Scientist: The target is a Caldisphaera metallopeptidase, or possibly one domain of it: MIKYQKDIKLENLVRCVILSLNMDYIKQDNVFIIRSFNTKTKAVARIYSIPSAIRYVMKIEPIYVIEIISEKFDKLTYDEKVKVIIHELLHIPIGFTGGLRPHGDKVNERIVNKLFKKINLENCIY

The starting nanobody is: QVQLVESGGGSVQAGGSLRLSCAASGVTLSNNRMGWFRQAPGKQREFVAAINLIIDEDYYADSVKGRFTITRDNAKNTMYLQMDSLKPEDTAVYYCNARVFKSPNNVYYYWGQGTQVTVSS

Where do they meet?

Colleague: Numbering sequentially along each chain, the site spans target helix residues C16, L19 to L21, L115 and K118, and loop residues including N22 to Y25, I94, R101, K106 and N123. All three nanobody CDRs reach it. Every structure and effect here is predicted, with no binding measurements involved.

Scientist: The first trial changes S to Y at position 103 in CDR3, where serine grazes target N123. Does that cost us binding?

Colleague: Yes, predicted binding falls. No reliable pose emerges, so I can only suspect the ring is too bulky there.

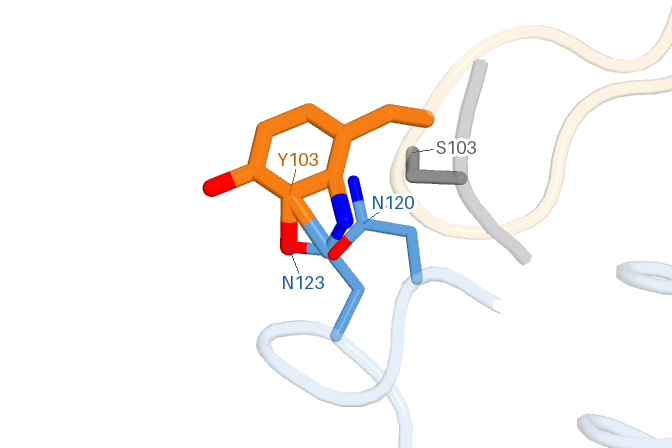
S to Y at position 103 near target N120 and N123, with the old side chain gray, the new one orange and target residues blue. Throughout, dashed lines are the polar contacts of just the one model drawn; a bond that most other predictions lack is treated as absent in the text.

Scientist: Next come Y to I at position 59 in CDR2 and F to L at position 101 in CDR3. Y59 hydrogen-bonds to target D24 and rests on Y25 and I94, while F101 lies against target L19 and S20. Is the pair deleterious?

Colleague: Yes, in the prediction, and the binder's placement becomes uncertain. Two aromatic rings go at once, so neither change can be singled out.

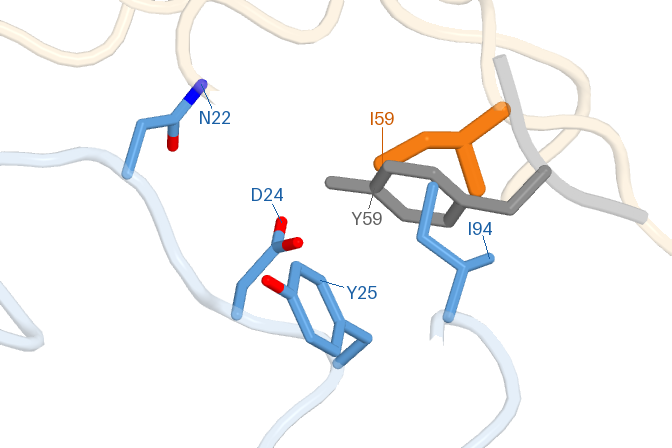
Y to I at position 59, with target N22, D24, Y25 and I94.

Scientist: R99 in CDR3 hydrogen-bonds to target N22 and leans on D24. Should R to A at position 99 be avoided?

Colleague: Yes, computed binding drops, with no trustworthy pose. Alanine probably lacks the reach and hydrogen-bond donors this polar patch needs.

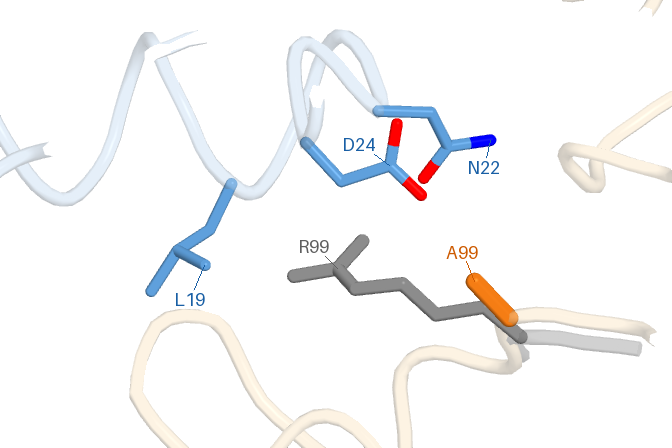
R to A at position 99, with target L19, N22 and D24.

Scientist: Back to Y59, which touches target D24, Y25 and I94. Tell me plainly whether Y to W at position 59 helps or harms.

Colleague: It helps predicted binding and becomes the best design so far. W59 gives up the D24 hydrogen bond but still covers Y25 and I94. A broader ring on that hydrophobic surface seems worth more than the bond.

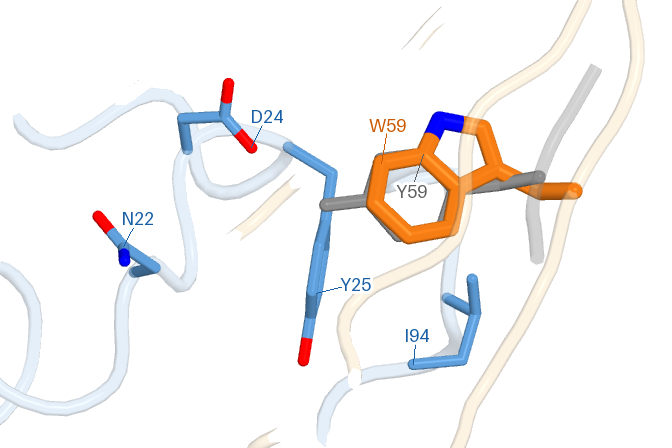
Y to W at position 59, with target N22, D24, Y25 and I94.

Scientist: E57 in CDR2 forms salt bridges with target R101 and K106 and touches I94. Does E to Y at position 57 cost us anything?

Colleague: Yes, a great deal of predicted binding, and the pose becomes doubtful. Those two positive side chains likely need a negative partner.

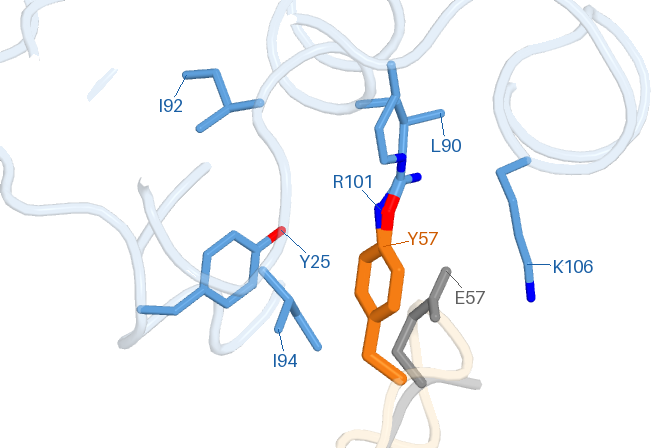
E to Y at position 57, with target residues including I94, R101 and K106.

Scientist: Is F to V at position 101 deleterious? The phenylalanine still contacts target L19 and S20.

Colleague: No, the predicted gain is large, and we carry it forward. V101 keeps only L19, and binder P104 loses target C16. The lost contacts don't explain the gain, though a compact side chain may sit more easily against the helix.

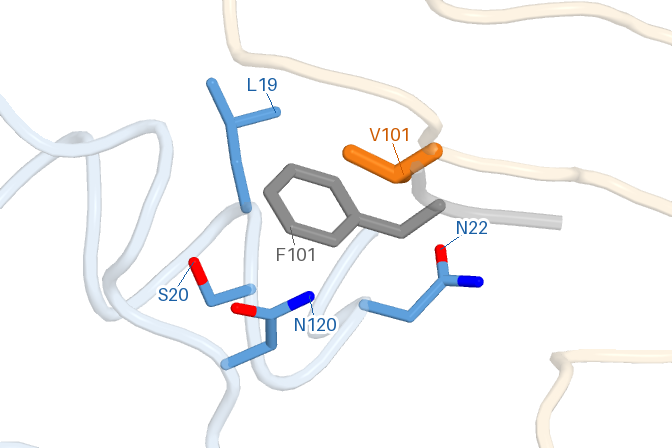
F to V at position 101, with target L19, S20, N22 and N120.

Scientist: S103 now rests against target N123. Should S to G at position 103 be avoided?

Colleague: Not necessarily; it is predicted to be about neutral, and serine stays. Glycine only brushes N123, suggesting that serine's contact contributes little.

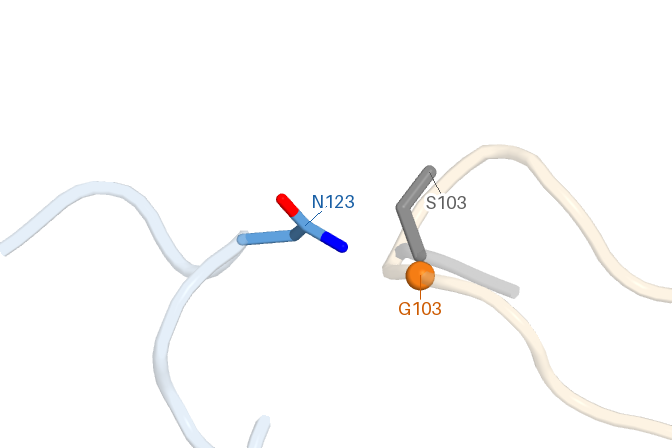
S to G at position 103, with target N123.

Scientist: R33 in CDR1 lies against target N22 and D24, making a salt bridge with D24. Does R to Y at position 33 help or harm?

Colleague: It harms modelled binding greatly. Tyrosine touches both residues and hydrogen-bonds to D24, while binder N52 gains contact with N22 and P104 with C16. Apparently none of that replaces the charge pair.

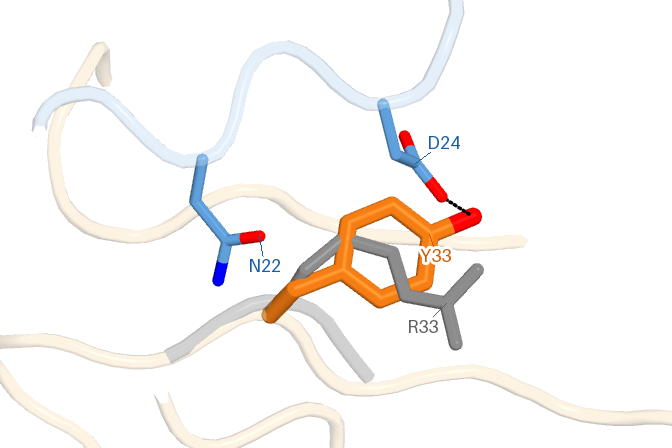
R to Y at position 33, with target N22 and D24.

Scientist: L53 in CDR2 hardly reaches target K118. Is there a cost to L to I at position 53?

Colleague: Yes, a large predicted loss. Isoleucine is just as peripheral, but neighbouring binder I54 loses its backbone hydrogen bond to K118. Branching close to the backbone may shift the loop.

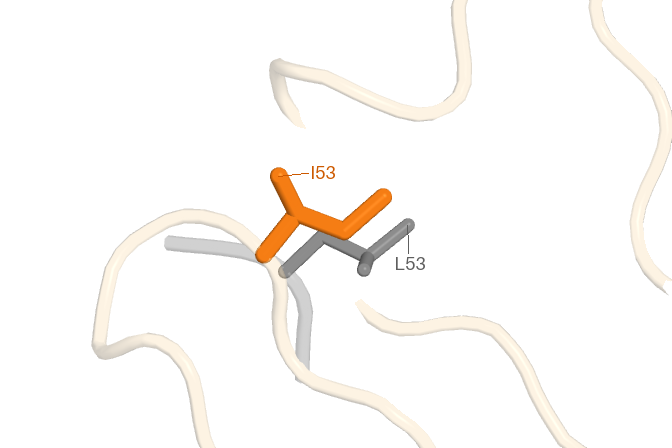
L to I at position 53, with no target residue near enough to draw.

Scientist: N52 in CDR2 hydrogen-bonds to the target backbone at L21 and N22. Is N to Y at position 52 deleterious?

Colleague: Yes, severely so in the prediction. Tyrosine instead bonds to D24 and meets Y25 and I94. Binder I54 and I55 gain contacts, but I54 loses its K118 bond, I55 leaves M23, and R33 leaves N22. The ring probably displaces a loop that the small amide anchored.

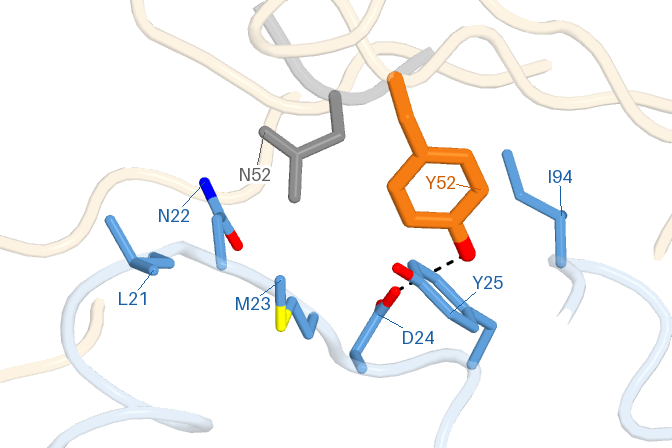
N to Y at position 52, with target L21 to Y25 and I94.

Scientist: K102 in CDR3 makes a backbone hydrogen bond to target N123. Should we avoid K to I at position 102?

Colleague: Not necessarily; predicted binding holds, though lysine is retained. The bond survives, presumably because it doesn't depend on the side chain.

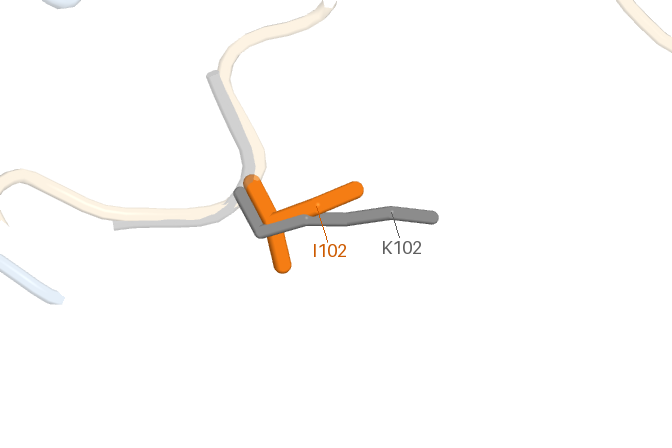
K to I at position 102, with no target residue near enough to draw.

Scientist: Now R to K at position 99 with V to I at position 101. R99 bonds to target N22 through both backbone and side chain and touches D24, while V101 contacts L19. Plainly, do they help or harm?

Colleague: They harm predicted binding badly. K99 keeps the backbone bond and gains a D24 salt bridge, but loses the side-chain bond to N22. I101 touches L19 and N22, and binder S103 slips off N123. The missing bond or the added bulk could be responsible.

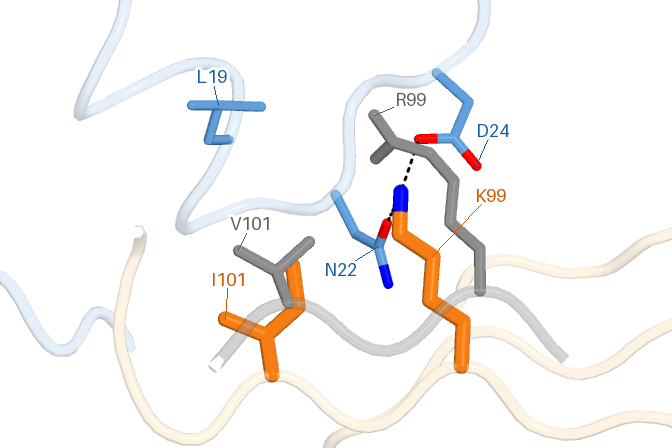
R to K at position 99 and V to I at position 101, with target L19, N22 and D24.

Scientist: Take I to L at position 55 in CDR2 with P to M at position 104 in CDR3. I55 sits against target M23, Y25 and L115, and P104 against N123. Do we lose binding?

Colleague: No, computed binding improves, making this the best design so far. L55 keeps the same partners, M104 reaches C16 and L19, and V101 adds N22, while S103 loosens from N123. Methionine may cover the hydrophobic helix face better, but either change could contribute.

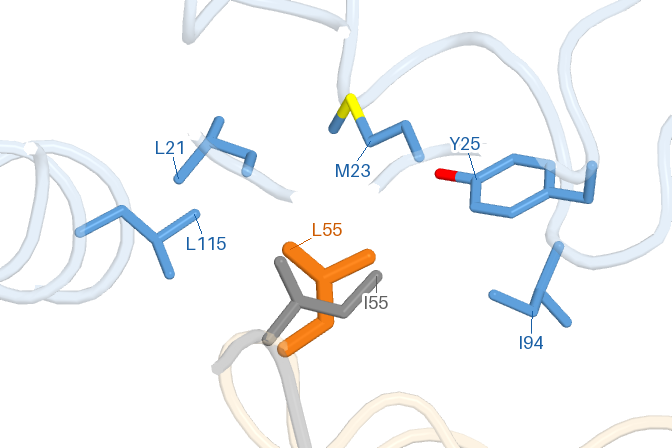
I to L at position 55, with target L21, M23, Y25, I94 and L115.

Scientist: Are R to S at position 33 and S to V at position 103 deleterious together? R33 contacts target N22 and pairs with D24, and S103 skims L19 and N123.

Colleague: Yes, the predicted drop is large. S33 scarcely meets N22 or D24, and V103 only grazes N123. Binder M104 loses C16 and L19, although N105 picks up L19. Losing the salt bridge would fit the tyrosine result at position 33, but valine may share the blame.

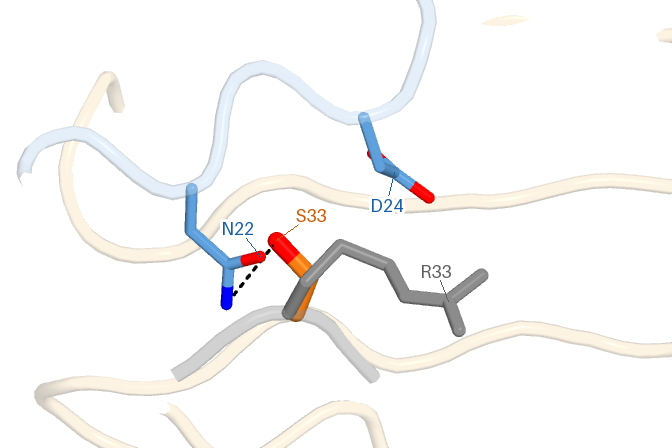
R to S at position 33, with target N22 and D24.

Scientist: Y109 in CDR3 has no lasting contact with the target. Should Y to N at position 109 be avoided?

Colleague: No, it boosts predicted binding and is kept. Asparagine makes no stable contact either, so the contacts leave this unexplained.

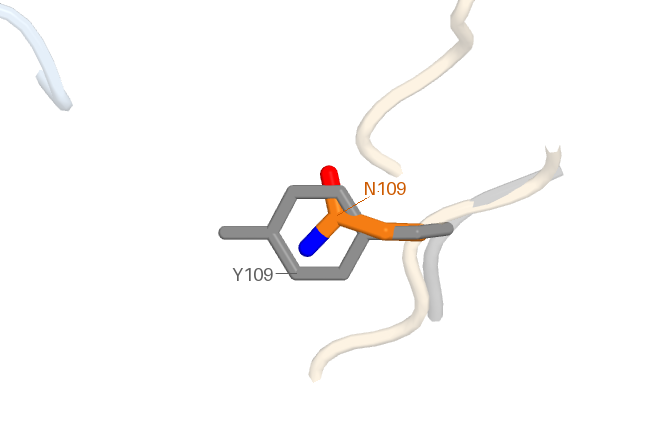
Y to N at position 109, with no target residue near enough to draw.

Scientist: Which design is best overall?

Colleague: That one, carrying L55, W59, V101, M104 and N109. It has a confident modelled interface and far better predicted binding than the start. Its sequence is: QVQLVESGGGSVQAGGSLRLSCAASGVTLSNNRMGWFRQAPGKQREFVAAINLILDEDWYADSVKGRFTITRDNAKNTMYLQMDSLKPEDTAVYYCNARVVKSMNNVYNYWGQGTQVTVSS

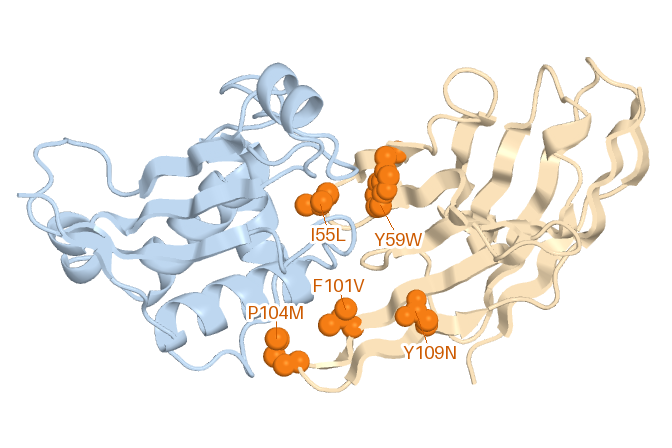
The final complex, with the target pale blue, the binder pale orange and changed side chains as orange spheres.

Scientist: So what does this target want from a binder?

Colleague: The predictions favor a polar core: binder R33 and R99 at target N22 and D24, a small N52 bonding to the backbone at L21 and N22, and an acidic E57 facing R101. Around it they favor hydrophobic cover, with W59 on target Y25 and I94 and a compact V101 on L19. L55 by target L115 and M104 by C16 are supported only as a pair.

They also favor keeping L53, which seems to support the neighbouring backbone bond to target K118, and asparagine at 109 for unclear reasons. Position 102 tolerates isoleucine, and 103 appears best kept small. Avoid removing the charges at 33, 57 or 99, or putting tyrosine at 52 or 103.